Designing an antibody against the ribosome-associated translation inhibitor RaiA

A phenylalanine on a helix of RaiA, the ribosome-associated translation inhibitor from a Bacteroidota bacterium, offers its aromatic ring to a binder. Beside it lie a methionine and more phenylalanines, and a nearby loop carries an arginine. Our binder is an antibody Fv. All the structures and binding effects that follow come from computation, and none has been measured.

The target sequence is: MKIIIETPGFKASPSMRSFTTEKVTTLSQINDKLLKAQVILKHESTVRTEKIHCEIHVYDSGKNLFAKSSSHIFEDAILKTVSILKRKLRKNKTRKSITRKKAKQTRRKI

The starting antibody is: VH: QVQLVQSGAEVKKPGSSVKVSCKASGGNFLRSYLSWVRQAPGQGLEWMGGIVPFSGITNYAQKFQGRVTITADESTSTAYMELSSLRSEDTAVYYCARGERGPSGGPKAFDVWGQGTLVTVSS VL: AIRMTQSPSSVSASVGDRVTITCRASQGIDNDLAWYQQKPGRAPKLLISTASSLQSGVPSRFSGGGSGRGFTLTISSLQLEDFATYYCQQTYSKLLTFGQGTKVEIK

In silico complex, binder last:
């Protein structure tokens, strides 16, 4: 799976890139047919607060999936967003399995 | 045991730049907030700016905005502070300091300090 | 920027005296305040974080108090090794500021 990390307005450290790649790669454990993930990390801050936005788009040959989270810590925003995508991927895997079983049942009746 | 070791004293001419290094050993360099604090002779402590090594995000005091650049090199666990357009009033001891990150994106306190680097600016 | 004002600027005291240093912020800063001790020619040393939390290895004669805008550092029984300059620092904002310092002199 190809992983593209965008950090508009700042330069991500090697460790941030490695952490993000590592966590996003775990999505392949649920769907090994993922082709690409696009990660956008946005930093929004005031003099007393810091807000991190993480957006992730994942693509396979079917439908793309999207998730978004925020936190005051980069690591947490990334983990939350990956967690949301894991739940969506598991739901889609179950749906695909049910549809395939129904198609087989219909073919047997014929 | 976290330690911060700074580069040695420097003598500079007005109008030039200086770059001071701060090598961290022990502790968690990436999760730290690294800062630079200076102290002119007989004067108080003055925060200049800081960096979060994990993200590379910097914050600078308004007084130094445009003249100071703070960077971090993960591979060597070293932070750098570069001050440009030096003037005689920039003569000071420059300390690096670290602390744990708080919710504001800055440190809770500076629990480890480097030994200081004397920078003298004279013609 | 949040201004931090210490008082007094200096104090002369004897061994065994109780010394209190005050730090005021230009706005509320909750309990996000640190105290440092600095001896001549040495780097600052953290004494207290979050207004009242004593750092490991700091003698119990040091205590911190206050919240909001007004804070104190108290040395209950001054010792010879406490001759130093003391600084408060707000950590409420990521744009950090120190107080101007208080010099404690032994008489």
């Amino acid at each position: 799976m190809k992983i593209i990390i965008e950090t508009p307005g700042f330069k991500a450290s090697p460790s941030m890139r490695s952490f993000t790649t590592e966590k996003v790669t775990t999505l392949s454990q649920i769907n090994d047919k993922l082709l690409k993930a696009q990660v956008i990390l946005k930093h929004e801050s005031t003099v007393r607060t810091e807000k991190i936005h993480c957006e992730i788009h994942v693509y396979d040959s079917g439908k793309n999936l999207f998730a978004k989270s925020s936190s005051h810590i980069f690591e947490d925003a990334i983990l939350k967003t990956v967690s949301i995508l894991k739940r969506k991927l598991r739901k889609n895997k179950t749906r695909k399995s049910i549809t395939r079983k129904k198609a087989k049942q219909t073919r047997r009746k014929i | 045991q976290v330690q911060l070791v700074q580069s040695g004293a420097e003598v500079k001419k007005p109008g030039s730049s200086v770059k001071v290094s701060c090598k961290a050993s022990g502790g968690n360099f990436l999760r730290s907030y690294l800062s630079w604090v200076r102290q002119a002779p007989g004067q108080g402590l003055e925060w200049m700016g800081g960096i979060v090594p994990f993200s590379g995000i910097t914050n600078y005091a308004q007084k130094f905005q445009g003249r100071v650049t703070i960077t971090a090199d993960e591979s060597t666990s070293t932070a750098y502070m570069e001050l440009s357009s030096l003037r005689s009033e920039d003569t000071a001891v420059y300390y690096c300091a670290r602390g744990e990150r708080g919710p504001s994106g800055g440190p809770k306190a500076f629990d480890v300090w480097g030994q200081g680097t004397l920078v003298t600016v004279s013609s | 920027a949040i201004r931090m004002t210490q008082s007094p600027s200096s104090v002369s005291a004897s061994v065994g005296d109780r010394v209190t240093i005050t730090c005021r912020a230009s706005q509320g800063i909750d309990n996000d305040l640190a105290w440092y001790q600095q001896k001549p020619g040495r780097a600052p040393k953290l004494l207290i974080s979050t207004a009242s939390s004593l750092q490991s290895g700091v003698p119990s004669r040091f205590s911190g108090g206050g919240s909001g805008r007004g804070f104190t550092l108290t040395i209950s029984s001054l010792q010879l090794e406490d001759f130093a300059t003391y600084y408060c620092q707000q950590t409420y904002s990521k744009l950090l500021t120190f107080g101007q310092g208080t010099k404690v002199e032994i008489k």

Residues are numbered sequentially along each chain, not by an antibody scheme. Each trial is compared with the working design, the best so far, which at first is the starting antibody.

What does heavy-chain S55L/P103W/S104D do? Ser55, in CDR-H2, rests on target Phe74, while Pro103 and Ser104, in CDR-H3, only graze the target around Glu50. Predicted affinity decreases. The variant has no reliable pose, so we cannot tell whether the added bulk or the new charge is responsible.

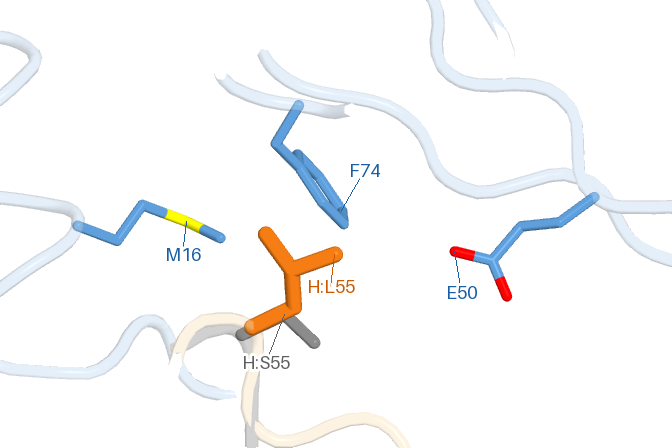
Heavy-chain S55L is laid onto the earlier design's pose near target Met16, Glu50 and Phe74, with the old side chain gray, the new one orange and target residues blue. The close-ups each come from a single predicted structure, whose polar contacts are dashed; the text follows the consensus of the predictions, so the two can differ.

How does light-chain Y92E/K94Q fare? In CDR-L3, Tyr92 lies against target Arg48 and hydrogen-bonds to it, while Lys94 hydrogen-bonds to target Ser45 and the backbone of Thr46 and Val47. The pair is predicted to diminish binding. No dependable pose emerges. An acid near an arginine sounds attractive, but it may not repay the loss of the ring and the lysine.

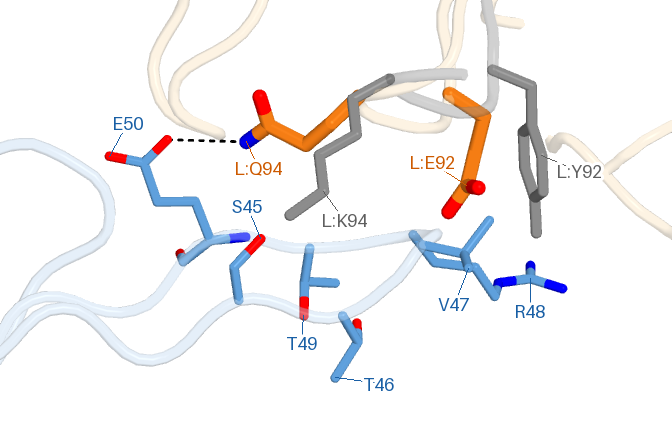
Light-chain Y92E/K94Q is shown with target Ser45, Thr46, Val47 and Arg48.

What about heavy-chain S55T/I57G with light-chain S93A? Ser55 touches target Phe74, Ile57 covers target His43 and Phe74, and Ser93 brushes target Val47. The result is a predicted loss. The antibody's placement becomes uncertain, plausibly because glycine removes a hydrophobic contact and loosens CDR-H2.

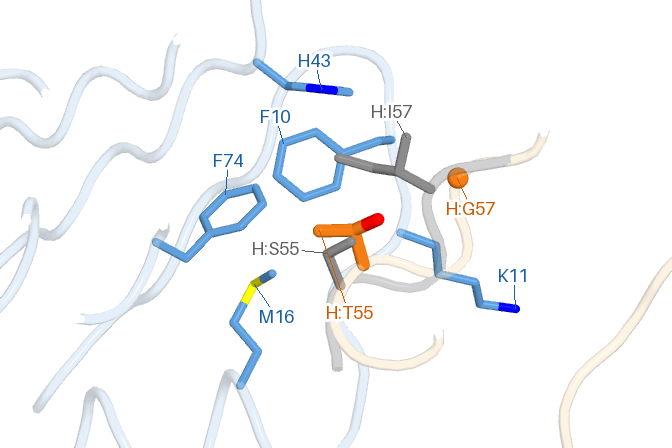
Heavy-chain S55T/I57G is shown with target Phe10, His43 and Phe74.

Where does heavy-chain F54R/P103F lead? Phe54 nestles among target Ser15, Met16, Phe19, Phe74 and Glu75, its backbone hydrogen-bonded to target Ser13. Pro103 skims target Glu50 and His72. Predicted affinity is lower. There is no trustworthy pose to inspect, but a charged arginine may suit this largely hydrophobic patch poorly, even with an acid at its edge.

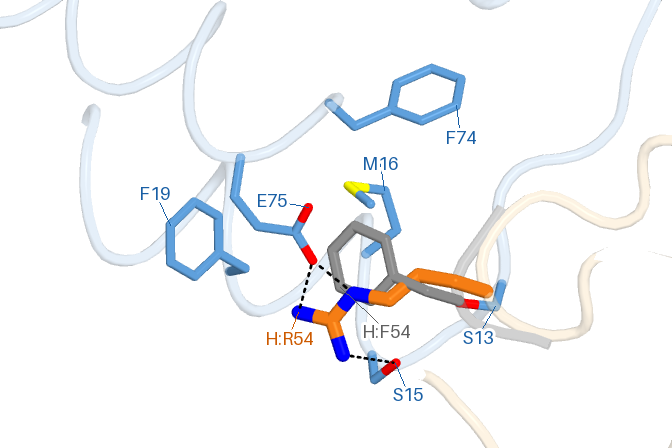
Heavy-chain F54R is shown with target Met16, Phe19, Phe74 and Glu75.

And heavy-chain F54T/S55W with light-chain K94I? Phe54 and Ser55 both meet target Phe74, and Lys94 holds the target from Ser45 to Val47. This combination is predicted to diminish binding. The complex settles on no convincing arrangement, and with both parts of the interface altered, the cause stays open.

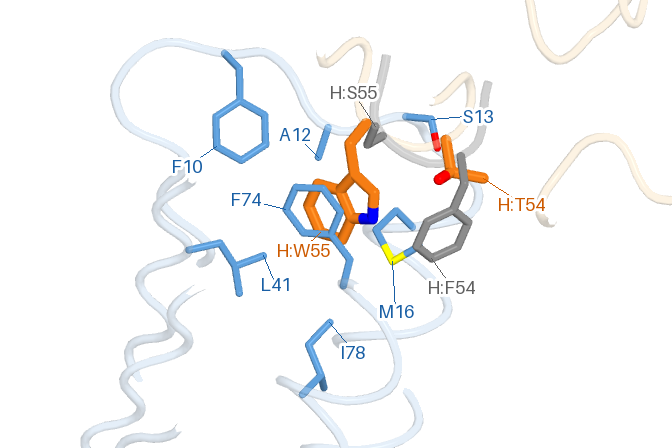
Heavy-chain F54T/S55W is shown with target Phe10, Met16 and Phe74.

What happens with heavy-chain S55P/S104I and light-chain S93T? Ser55 sits on target Phe74, and the other two serines lightly touch the target's Val47 to Glu50 stretch. Predicted affinity hardly moves. Pro55 adds target Met16, Ile104 leans on target Arg48, and Thr93 meets target Val47. However, heavy-chain Leu30 leaves target Ser15 and Phe54 loses its backbone bond to target Ser13, so gains and losses may cancel.

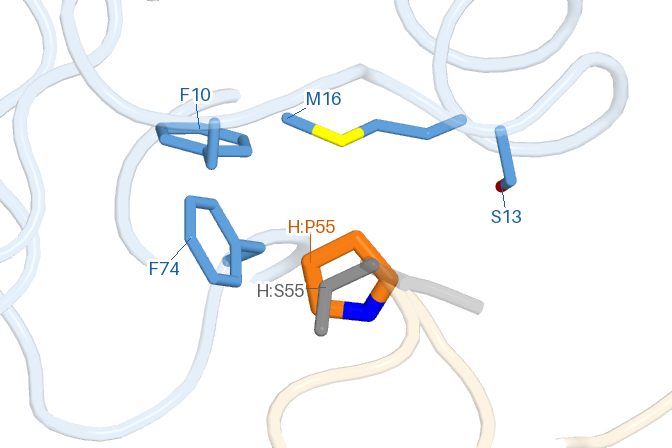
Heavy-chain S55P is shown with target Ser13, Met16 and Phe74.

What does light-chain Y92F/L95F change? Tyr92 both packs against and hydrogen-bonds to target Arg48, and Leu95 rests on target Val47. Predicted affinity is about the same. Phe92 keeps the packing without the hydrogen bond, and Phe95 only brushes the valine, suggesting that the tyrosine hydroxyl is dispensable.

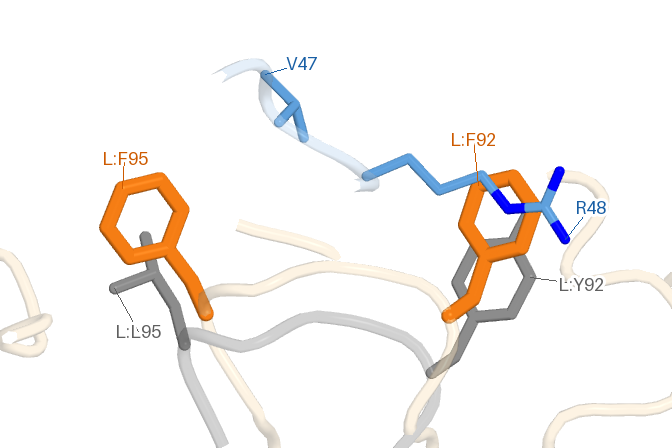
Light-chain Y92F/L95F is shown with target Val47 and Arg48.

How about heavy-chain S55A with light-chain Y92N/L95F? The outgoing residues contact target Phe74, Arg48 and Val47, respectively. There is no clear predicted gain or loss. Ala55 touches target Phe10 as well as Phe74, Asn92 hydrogen-bonds to the arginine, and Phe95 lies on the valine. Position 92 apparently manages with either a ring or a neutral hydrogen-bonding group.

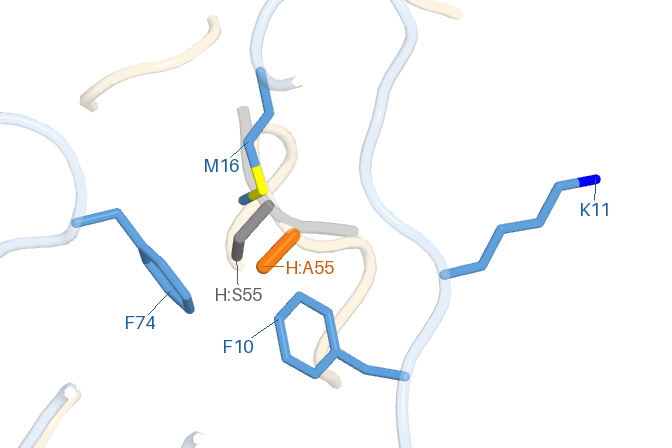
Heavy-chain S55A is shown with target Phe10, Met16 and Phe74.

What comes of heavy-chain S104N with light-chain Y92D/K94Y? Ser104 grazes target Arg48 to Glu50, Tyr92 engages Arg48, and Lys94 bonds along target Ser45 to Val47. Predicted affinity decreases. No reliable pose is found, as with every variant lacking Lys94. That points to the lysine, although it never changes alone, and an acid at 92 is also suspect.

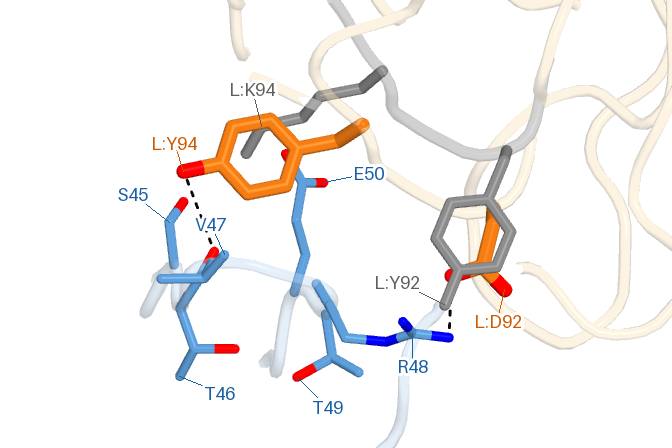
Light-chain Y92D/K94Y is shown with target Ser45, Val47, Arg48 and Glu50.

What follows from heavy-chain F54Q/R101P with light-chain Y92W? Phe54 occupies the patch around target Met16 and Phe74, Arg101 forms a salt bridge with target Glu75, and Tyr92 meets target Arg48. Predicted affinity is essentially unchanged. Pro101 makes no lasting contact, but Gln54 hydrogen-bonds to target Glu75 and Ser13 while still lying on Met16 and Phe74, and Trp92 covers the arginine. Glutamine may compensate for both the lost ring and the lost salt bridge.

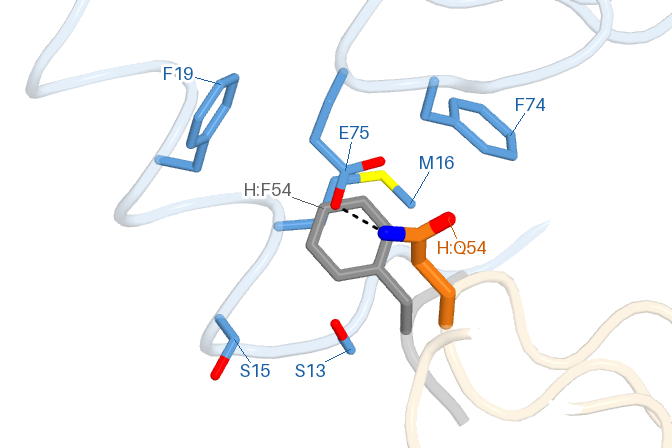
Heavy-chain F54Q is shown with target Ser13, Met16, Phe74 and Glu75.

What does heavy-chain I57F/P103Y do? Ile57 lies on target His43 and Phe74, and Pro103 just reaches target Glu50 and His72. The pair is predicted to boost binding greatly and joins the working design. Phe57 keeps the isoleucine's partners and adds target Phe10, extending an aromatic cluster. Tyr103 rests on His72 and makes a backbone hydrogen bond with Glu50. Either could drive the gain, though variants with tryptophan or phenylalanine at 103 lost ground, so a ring there is no guarantee.

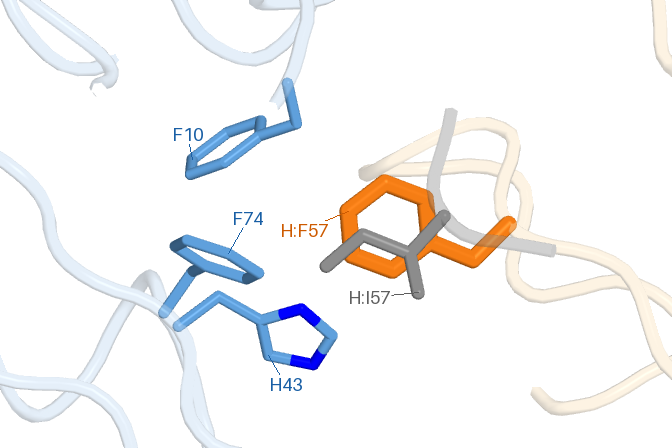
Heavy-chain I57F is shown with target Phe10, His43 and Phe74.

How does heavy-chain N28S/L34I/G102D fare? Asn28 and Leu34 in CDR-H1 and Gly102 in CDR-H3 have no steady contact with the target. Predicted affinity decreases sharply. The pose becomes unreliable, which direct contacts cannot explain. Perhaps these residues help to shape the binding loops.

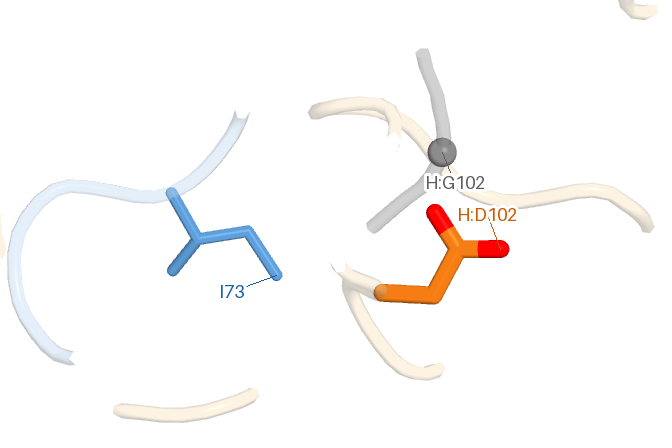
Heavy-chain G102D is laid onto the earlier design's pose near target Ile73.

And heavy-chain G102D/G106L/A109P? None of these CDR-H3 residues makes lasting contact with the target. Predicted affinity increases, and all three substitutions are carried forward. Asp102 grazes target Ile73, Leu106 grazes target Arg48 and Thr49, and Pro109 stays clear. Light-chain Lys94 now lies against Arg48, while Tyr103 loses its backbone bond and its close packing. The contacts explain little, but replacing glycines and adding proline may stiffen the loop. G102D alone therefore seems an unlikely cause of the previous loss.

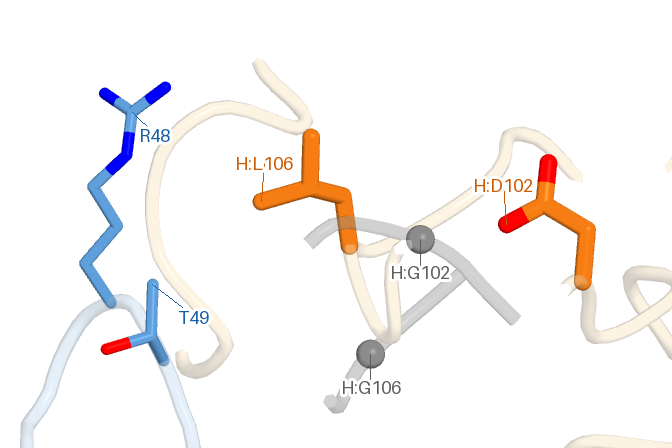
Heavy-chain G102D/G106L is shown near target Arg48 and Thr49, with the old binder laid onto the new pose.

What about heavy-chain F57Y with light-chain D32A? Phe57 contacts target Phe10, His43 and Phe74, and in the working design Asp32 of CDR-L1 forms a salt bridge with target Arg48. Predicted affinity is lower. Tyr57 hydrogen-bonds to His43 but leaves Phe74, Ala32 offers the arginine nothing, and light-chain Lys94 loses packing. New CDR-H2 contacts with target Ser13 and Met16 apparently do not make up the difference.

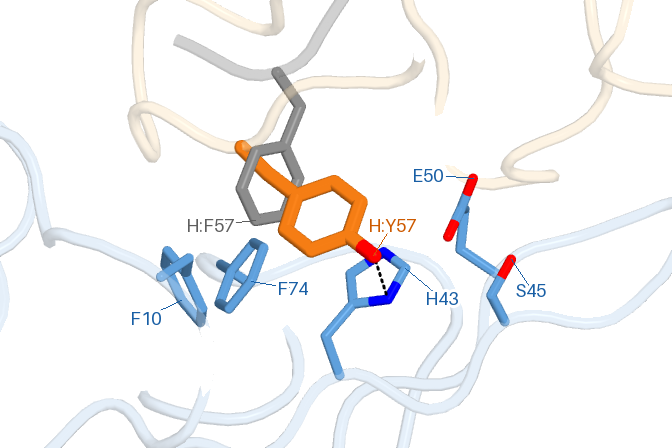
Heavy-chain F57Y is shown with target Phe10, His43 and Phe74.

Where does heavy-chain L30I/S104E lead? Leu30 rests on target Ser15, and Ser104 now brushes target His72. The outcome is a large predicted loss. Without a dependable pose we can only guess: the branched isoleucine may distort CDR-H1, or the glutamate may be repelled by target Glu50. The variant with aspartate at 104 also lost ground.

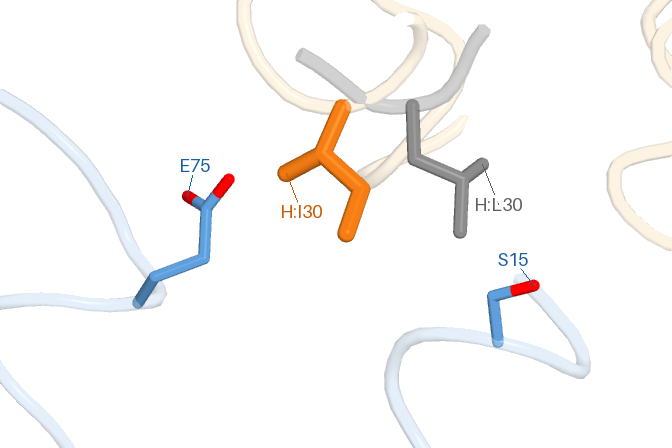
Heavy-chain L30I is shown with target Ser15 and Glu75.

What happens with heavy-chain S55N/Y103S and light-chain Y92A? Ser55 sits on target Phe74, Tyr103 skims target Ser71 to Ile73, and Tyr92 lies against target Arg48. The set is predicted to diminish binding. All three new residues make only glancing contact. Arg48 finds other partners, including light-chain Gln27, but light-chain Asp32 loses its salt bridge and Lys94 its bond to target Ser45. Removing the tyrosine at 92 may unsettle this network.

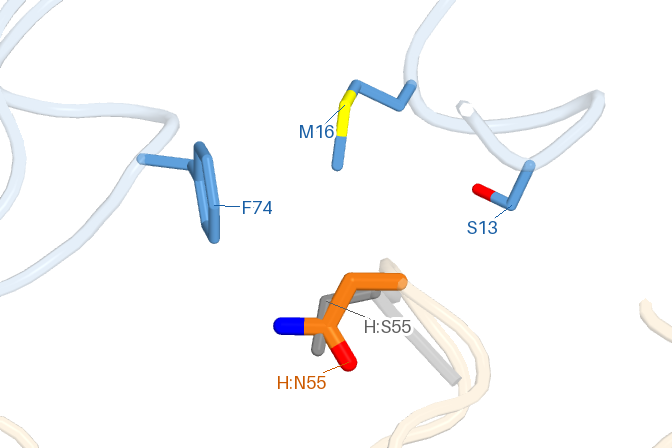
Heavy-chain S55N is shown with target Ser13, Met16 and Phe74.

What does heavy-chain S55Y with light-chain S93K/L95W bring? Ser55 touches target Phe74, Ser93 brushes target Val47, and Leu95 now has no steady partner. Predicted affinity is far lower. Tyr55 reaches target Met16 and hydrogen-bonds to the Phe74 backbone, and Lys93 and Trp95 both meet Val47. Yet heavy-chain Phe57 comes off target Phe74, Phe54 off Phe19, and Leu30 off Ser15. The larger side chains seem to gain contacts by displacing more useful ones.

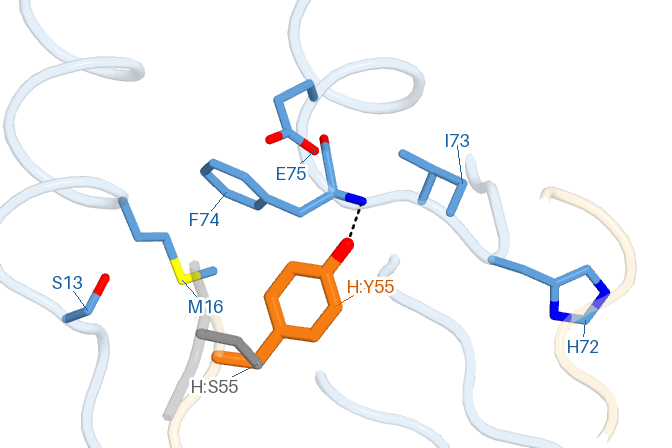
Heavy-chain S55Y is shown with target Met16, Phe74 and Glu75.

The best design overall carries heavy-chain I57F/G102D/P103Y/G106L/A109P with the original light chain. Its predicted affinity is far higher than that of the starting antibody, and its interface is modelled with moderate confidence.

Its sequence is: VH: QVQLVQSGAEVKKPGSSVKVSCKASGGNFLRSYLSWVRQAPGQGLEWMGGIVPFSGFTNYAQKFQGRVTITADESTSTAYMELSSLRSEDTAVYYCARGERDYSGLPKPFDVWGQGTLVTVSS VL: AIRMTQSPSSVSASVGDRVTITCRASQGIDNDLAWYQQKPGRAPKLLISTASSLQSGVPSRFSGGGSGRGFTLTISSLQLEDFATYYCQQTYSKLLTFGQGTKVEIK

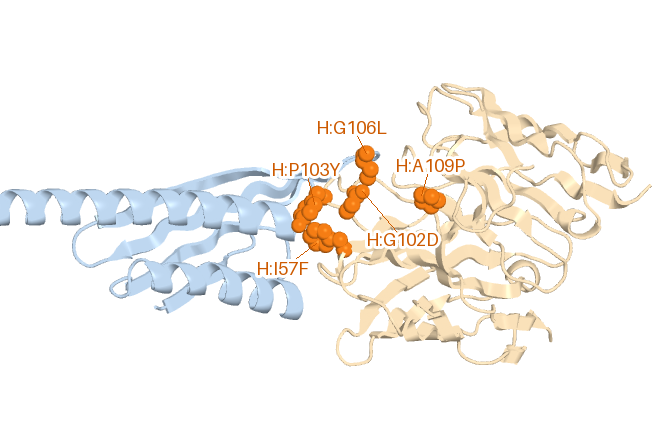
The whole final complex is shown with the target pale blue, the binder pale orange and side chains that differ from the start as orange spheres.

So what does RaiA want from a binder? Around target Phe74, the predictions favor heavy-chain phenylalanine at 57, reaching target Phe10 and His43, and phenylalanine at 54, against target Met16 and Phe19, with glutamine a possible alternative there. Position 55 should stay compact, as serine, alanine or proline. At the rim, heavy-chain Leu30 and Glu74 meet target Ser15, and Arg101 pairs with target Glu75. The favored CDR-H3 has Tyr103 and a probably stiffer backbone, despite little close contact.

Around target Arg48, the predictions favor light-chain Asp30 and Asp32 as salt-bridge partners and a ring or asparagine at 92. They also favor keeping light-chain Lys94, which bonds along target Ser45 to Val47 and, in the best design, pairs with target Glu50. They argue against bulk at heavy-chain 55, glycine at heavy-chain 57, acids at heavy-chain 104 or light-chain 92, and casual changes to CDR-H1. Since every trial combines substitutions, these single-position preferences remain inferences.